Nanobody substitutions against a Blastocystis trafficking protein particle complex subunit

The surface this nanobody covers is a stretch of beta strands and the helices beside them, on a trafficking protein particle complex subunit from Blastocystis. It is rich in charged side chains, with some hydrophobic ones among them. All structures and binding outcomes here come from computer prediction, and none has been measured.

Target sequence: MEDQPSTISAELLSLTYGAFISQIVKDYEDVTEINKQIDLLGYNMGLRLVEDYLSKTHTRGIKSFQATCQDVASKAFPMYTGVEASVENWNSDEQSCILRFTNNPLTLYVEIPDELKGIHYSGVYCGVIRGALEMIHMKVECVFKEDMLLGAPANEIKIRFIEYLDDSTQYMLDDE

Starting nanobody: EVQLVESGGGLVQAGGSLRLSCVASGIDISNDYLAWYRQPPGNERDWVATIDDDKIYYADSVKGRFTVSRDNAKNTLYLQMNSLEPEDTATYYCWDQIVQIWGQGTLVTVSS

Modelled complex:
Amino acid sequence: MEDQPSTISAELLSLTYGAFISQIVKDYEDVTEINKQIDLLGYNMGLRLVEDYLSKTHTRGIKSFQATCQDVASKAFPMYTGVEASVENWNSDEQSCILRFTNNPLTLYVEIPDELKGIHYSGVYCGVIRGALEMIHMKVECVFKEDMLLGAPANEIKIRFIEYLDDSTQYMLDDE
Amino acid sequence: EVQLVESGGGLVQAGGSLRLSCVASGIDISNDYLAWYRQPPGNERDWVATIDDDKIYYADSVKGRFTVSRDNAKNTLYLQMNSLEPEDTATYYCWDQIVQIWGQGTLVTVSS
């Protein structure tokens, strides 16, 4: 168990996220606009994180949506957050699954003030997933179903596949 | 106060048509990532359609029968439902993915 690199990355991520949230709150008056900026922050992070992920894992192509969701849970989540997630309730008819995780690293190292009523602190995860998958040409929707910050026993995000984007066929070179 | 309010639901015979509206207040939906979902009685909410900017995506079960549009001047999202089937019976919800808010829903009942 090596705590130096992983701990430093998670702490830096939490501090950076906390700083961004603080700046967003200062710049915007309306909770709804703050939540839009949190989503935008996540989306932009996702675009960057997927490039880093593909570089570090030497991934040469993108598999099916199901295989991608497994990679998000078992590889990307531990790599960037230090927390393992699981893909549950796979539904092949509607092409959806539940991403479940029992720790929220964004809140483990940086405390976000409770007085900011209505702000969706965990909403950044939905943005990140959407941006990352769009970068690899998968249009998805993410519904935050359960949030531990709101008292749930775990965090649950439903990820639903919508469509491959126009140039995604070049990434489906294998068994698709 | 931010609200999404659906309307236009009702009882219709199979083969009929309905137009649903989702009026937003307290939030500008002109560039938002909006979706229609529906919840059949005793079931989970199912995705129906999404509009992201000017791109529109439909679930396979509604393609060719349902049409989404957005009127930015009225801050309103529409769902035109044609060739309705009893399986379309559900409470229809408007959803904004960006801020993760739901409307209160409007009931559509399609009789055989």

Numbering runs sequentially along each chain and follows no antibody scheme. Each round makes one substitution in the working design, meaning the best binder so far, and is judged against it.

In round 1, Trp95Asn is expected to weaken binding greatly. The binder's Trp95, in CDR3, lies against the target's Glu141, Cys142 and Val143. With asparagine there is no reliable model of the complex, plausibly because a small polar side chain cannot cover the strand as the indole does. Trp95 stays.

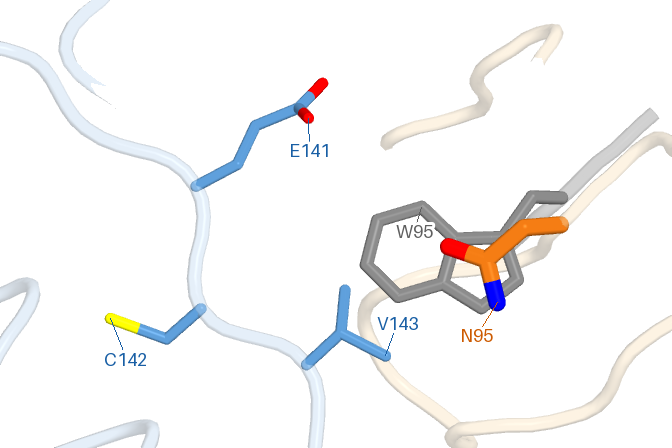
Trp95Asn beside the target's Glu141, Cys142 and Val143, with the old side chain gray, the new one orange and target residues blue. In every panel, a dashed line is a polar contact in that particular model; the text counts only contacts that most of the models share.

With Asp53Gly in round 2, the binder is predicted to grip the target about the same. This CDR2 position makes no consistent target contact as either residue, so the acid seems to contribute little. The working design is unchanged.

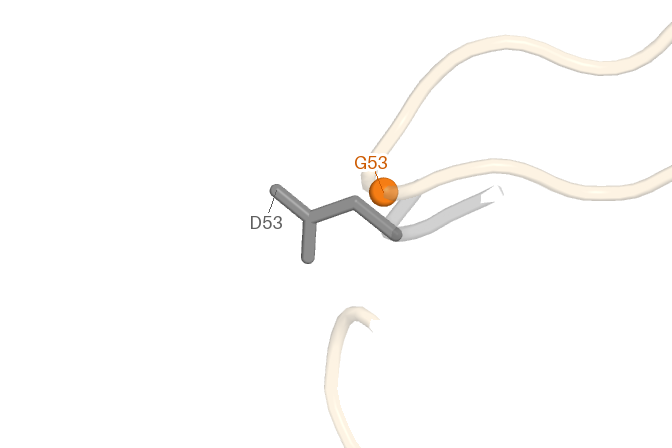
Asp53Gly, with no target residue near enough to draw.

Round 3's Gln97Phe is a strongly affinity-reducing change in the prediction. Gln97, in CDR3, rests against the target's Glu141 and hydrogen bonds to the backbone of Cys142. A phenyl ring adds bulk and cannot make that side-chain bond, which may be why the variant finds no dependable binding position. Gln97 is kept.

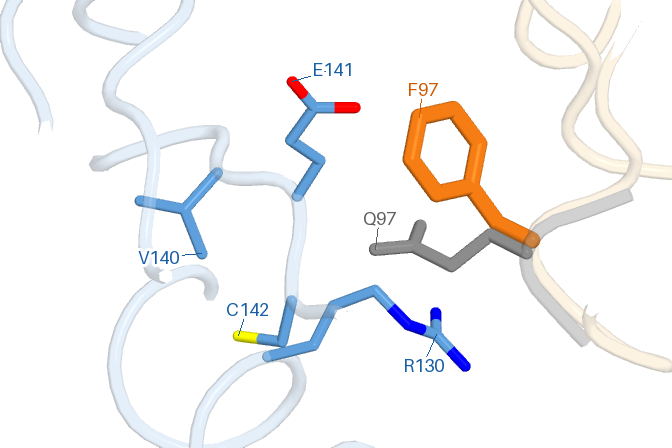
Gln97Phe near the target's Arg130, Val140, Glu141 and Cys142.

In round 4, Tyr57Glu is expected to weaken binding sharply. The CDR2 tyrosine lies across the target's Lys139, Ile162 and Glu163, while the glutamate variant cannot be placed with confidence. Losing the ring and bringing a negative charge toward Glu163 could both hurt. The substitution is dropped.

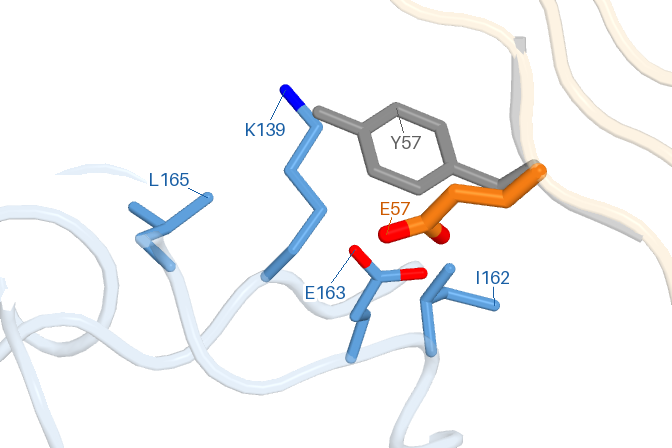
Tyr57Glu laid onto the earlier design's pose, by the target's Lys139, Ile162, Glu163 and Leu165.

With Gly26His in round 5, the binder is modelled as gripping the target better. The CDR1 glycine has no regular contact, and histidine only grazes the target's Thr32, while the binder's Val2 loses its contact with that threonine. These contacts do not explain the gain. His26 joins the working design.

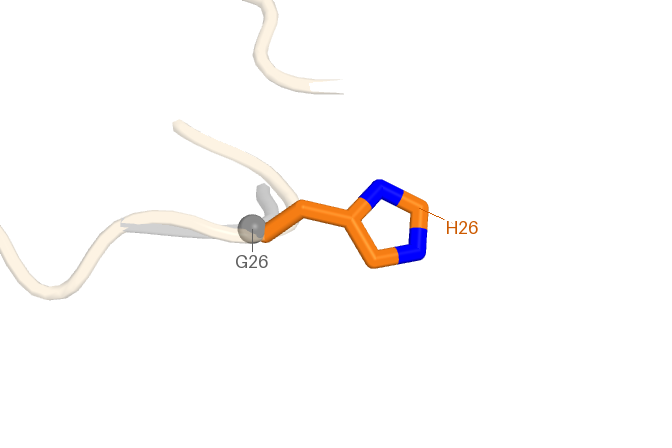
Gly26His, with no target residue within drawing range.

Ile98Val, in round 6, is computed to be a strongly affinity-reducing change. Both side chains at this CDR3 position meet the target's helical Lys36 and Asp39, although the binder's Thr50 stops packing against Glu141. Valine is one carbon shorter and may fit less snugly, but the contacts barely account for so large a drop. Ile98 remains.

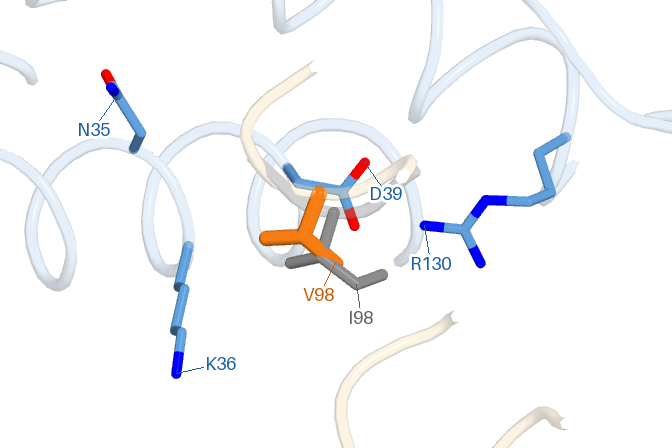
Ile98Val among the target's Asn35, Lys36, Asp39 and Arg130.

In round 7, Tyr57Phe is expected to improve binding. Phenylalanine keeps the contacts with the target's Lys139, Ile162 and Glu163 and adds Leu165, and the binder's Tyr37 comes to rest against Arg160. Taken with the glutamate result, this suggests a partly greasy patch that suits a ring and has no need of the hydroxyl. Phe57 is carried forward alongside His26.

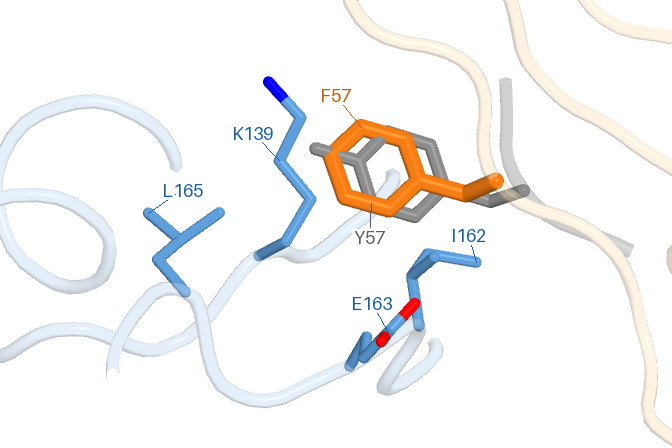
Tyr57Phe with the target's Lys139, Ile162, Glu163 and Leu165.

With Trp95Val in round 8, the binder's predicted grip is far worse. The tryptophan's contacts with the target's Glu141, Cys142 and Val143 give way to an uncertain complex. Valine is hydrophobic yet fares badly, as asparagine did, so the size and flat shape of the indole probably matter. Trp95 is retained.

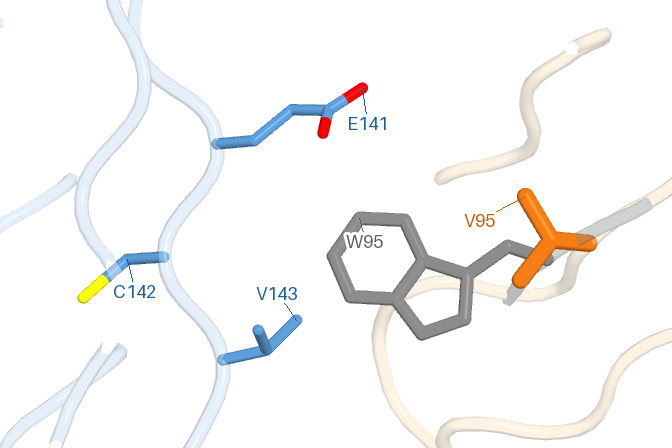
Trp95Val next to the target's Glu141, Cys142 and Val143.

Round 9's Ala35Pro comes out as a large predicted loss of affinity. Ala35, at the end of CDR1, only brushes the target's Glu141, and the proline variant yields no trustworthy pose. Proline lacks a backbone NH and restricts the chain, so it may distort the binder's own strand. The alanine stays.

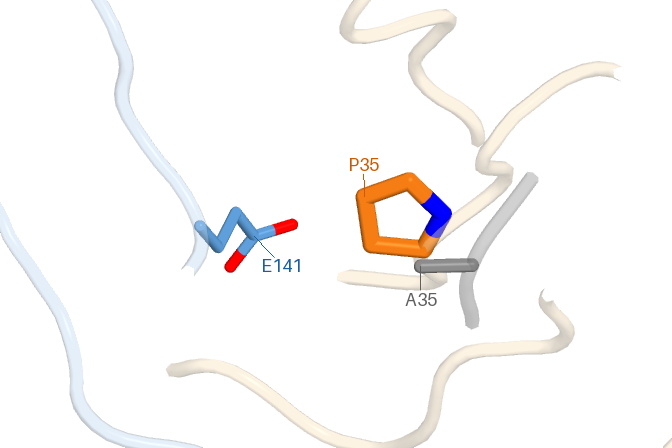
Ala35Pro near the target's Glu141.

In round 10, Ile98Leu is expected to weaken binding substantially. Leucine still meets the target's Lys36 and Asp39, but contacts shift around it. The binder's Val99 picks up Thr32 and Asn35, Tyr37 packs against Glu141 instead of Arg160, Arg45 loses a backbone hydrogen bond to Arg160, and Phe57 leaves Leu165. Since valine also does poorly, isoleucine's particular length and branching may help seat the whole binder. The working design keeps it.

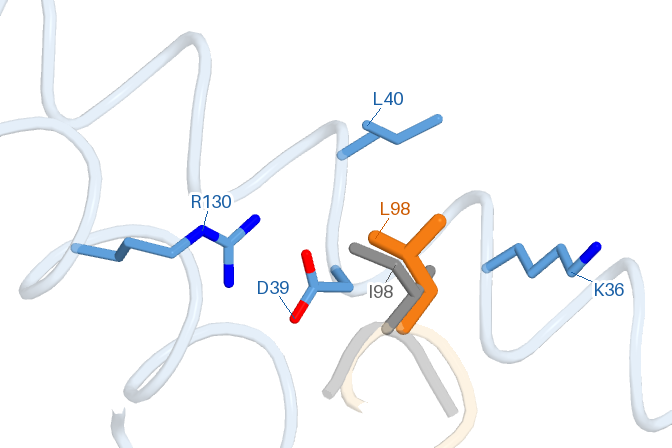
Ile98Leu among the target's Lys36, Asp39, Leu40 and Arg130.

With Tyr33Arg in round 11, the binder is predicted to hold the target much less well. Tyr33, in CDR1, nestles against the target's Arg130, Lys139 and Glu141 and hydrogen bonds to Glu141 and the Val140 backbone. The arginine variant has no convincing bound arrangement, perhaps because it puts another positive charge beside Arg130 and Lys139. It is not adopted.

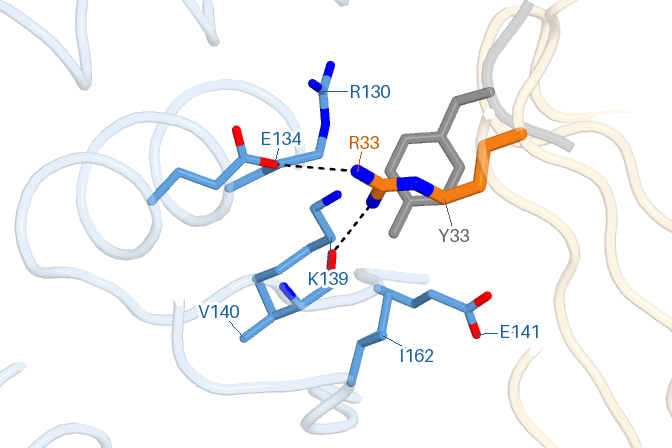
Tyr33Arg with the target's Arg130, Glu134, Lys139, Val140, Glu141 and Ile162.

Asp52Ile, in round 12, is modelled as a strongly affinity-reducing change. Asp52, in CDR2, forms a salt bridge with the target's Lys139, despite sitting close to the like-charged Glu134. Isoleucine touches Lys139 and Ile162 but cannot pair charges. The binder's Tyr33 also trades its hydrogen bonds to Val140 and Glu141, and its packing against Lys139, for a hydrogen bond to that lysine. New contacts from the binder's Val2 to Thr32 and Glu44 to Lys145 do not compensate. The lost salt bridge is the likeliest cause, and Asp52 stays.

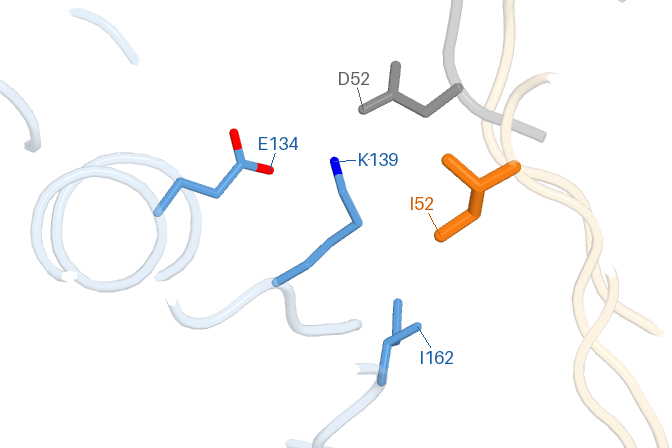
Asp52Ile by the target's Glu134, Lys139 and Ile162.

In round 13, Tyr33Met is expected to improve binding. Methionine keeps the packing against the target's Arg130, Lys139 and Glu141 without tyrosine's hydrogen bonds. Elsewhere, the binder's Val2 regains Thr32, and its Glu44 comes close to the target's like-charged Glu94. A flexible, uncharged side chain may fit well along the carbon stems of those charged residues, where arginine would add repulsion. Met33 enters the working design.

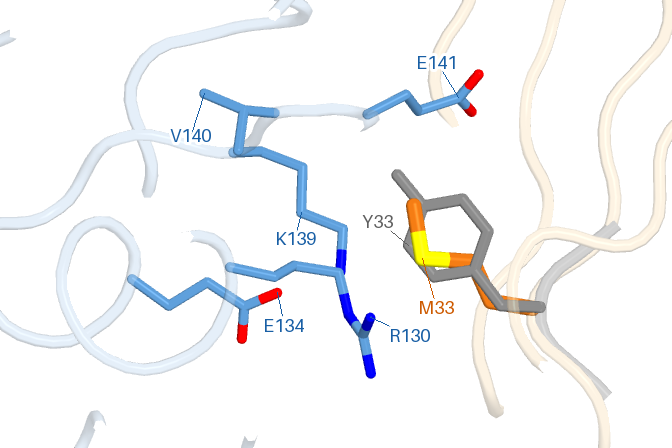
Tyr33Met with the target's Arg130, Glu134, Lys139, Val140 and Glu141.

With Asp28Tyr in round 14, the computed grip is far worse. Asp28, in CDR1, has a backbone hydrogen bond to the target's Lys36, and with tyrosine the binder's placement becomes unreliable. A backbone bond could in principle survive the swap, so the cause may be an altered loop shape or the loss of negative charge near the lysine. Asp28 is kept.

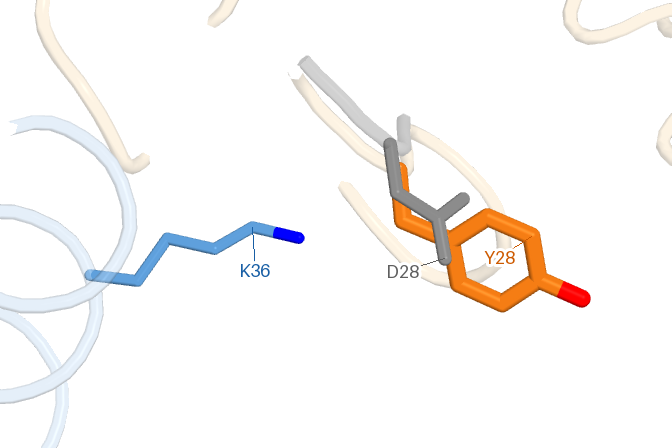
Asp28Tyr beside the target's Lys36.

Round 15's Asp52Arg is predicted to be a strongly affinity-reducing change. It replaces the acid that pairs with the target's Lys139 with a positive charge, and no credible complex results. Arginine might seem a good partner for the nearby Glu134, but this result and the isoleucine one both suggest that pairing with Lys139 matters more. Asp52 remains.

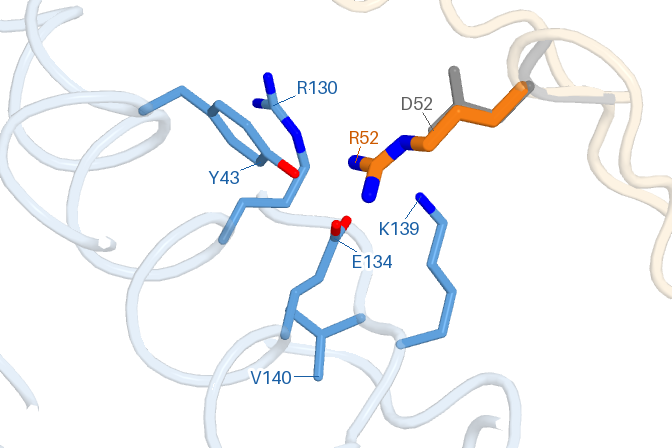
Asp52Arg laid onto the earlier design's pose, near the target's Tyr43, Arg130, Glu134, Lys139 and Val140.

The best design overall is Gly26His/Tyr33Met/Tyr57Phe. It is predicted to bind far better than the starting nanobody, and its interface is modelled with confidence.

Final sequence: EVQLVESGGGLVQAGGSLRLSCVASHIDISNDMLAWYRQPPGNERDWVATIDDDKIFYADSVKGRFTVSRDNAKNTLYLQMNSLEPEDTATYYCWDQIVQIWGQGTLVTVSS

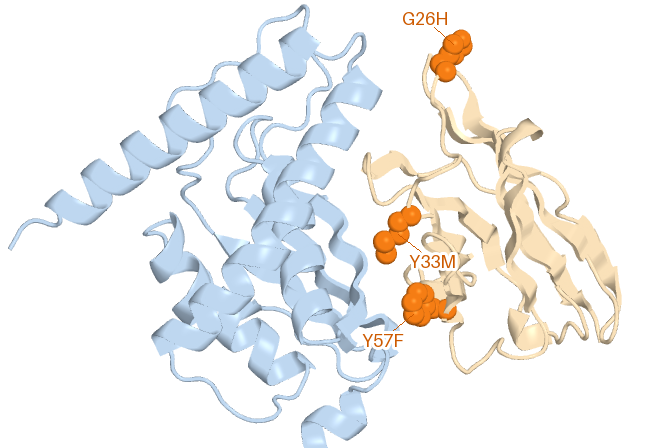
The whole final complex, with the target pale blue, the binder pale orange and the side chains that differ from the start as orange spheres.

Along the target's strand from Lys139 to Phe144, the predictions favor a large aromatic at binder position 95, glutamine at 97 to bond with the Cys142 backbone, and an acid at 52 to pair with Lys139. They prefer uncharged packing residues at 33 and 57: methionine against Arg130, Lys139 and Glu141, and phenylalanine reaching Ile162 and Leu165. The binder's Tyr37, Thr50 and Gln100 also hydrogen bond to this strand, and Trp47 covers the target's Arg160 and Ile162, though none of these was varied.

On the helix carrying the target's Lys36, the predictions favor isoleucine at binder position 98 and aspartate at 28, with the untested Asp32 supplying a salt bridge. Histidine at 26 helps for unclear reasons, and position 53 tolerates glycine. They disfavor small residues at 95, a phenyl ring at 97, arginine at 33, glutamate at 57, loss of the acid at 52, proline at 35, tyrosine at 28, and even isoleucine's close relatives at 98.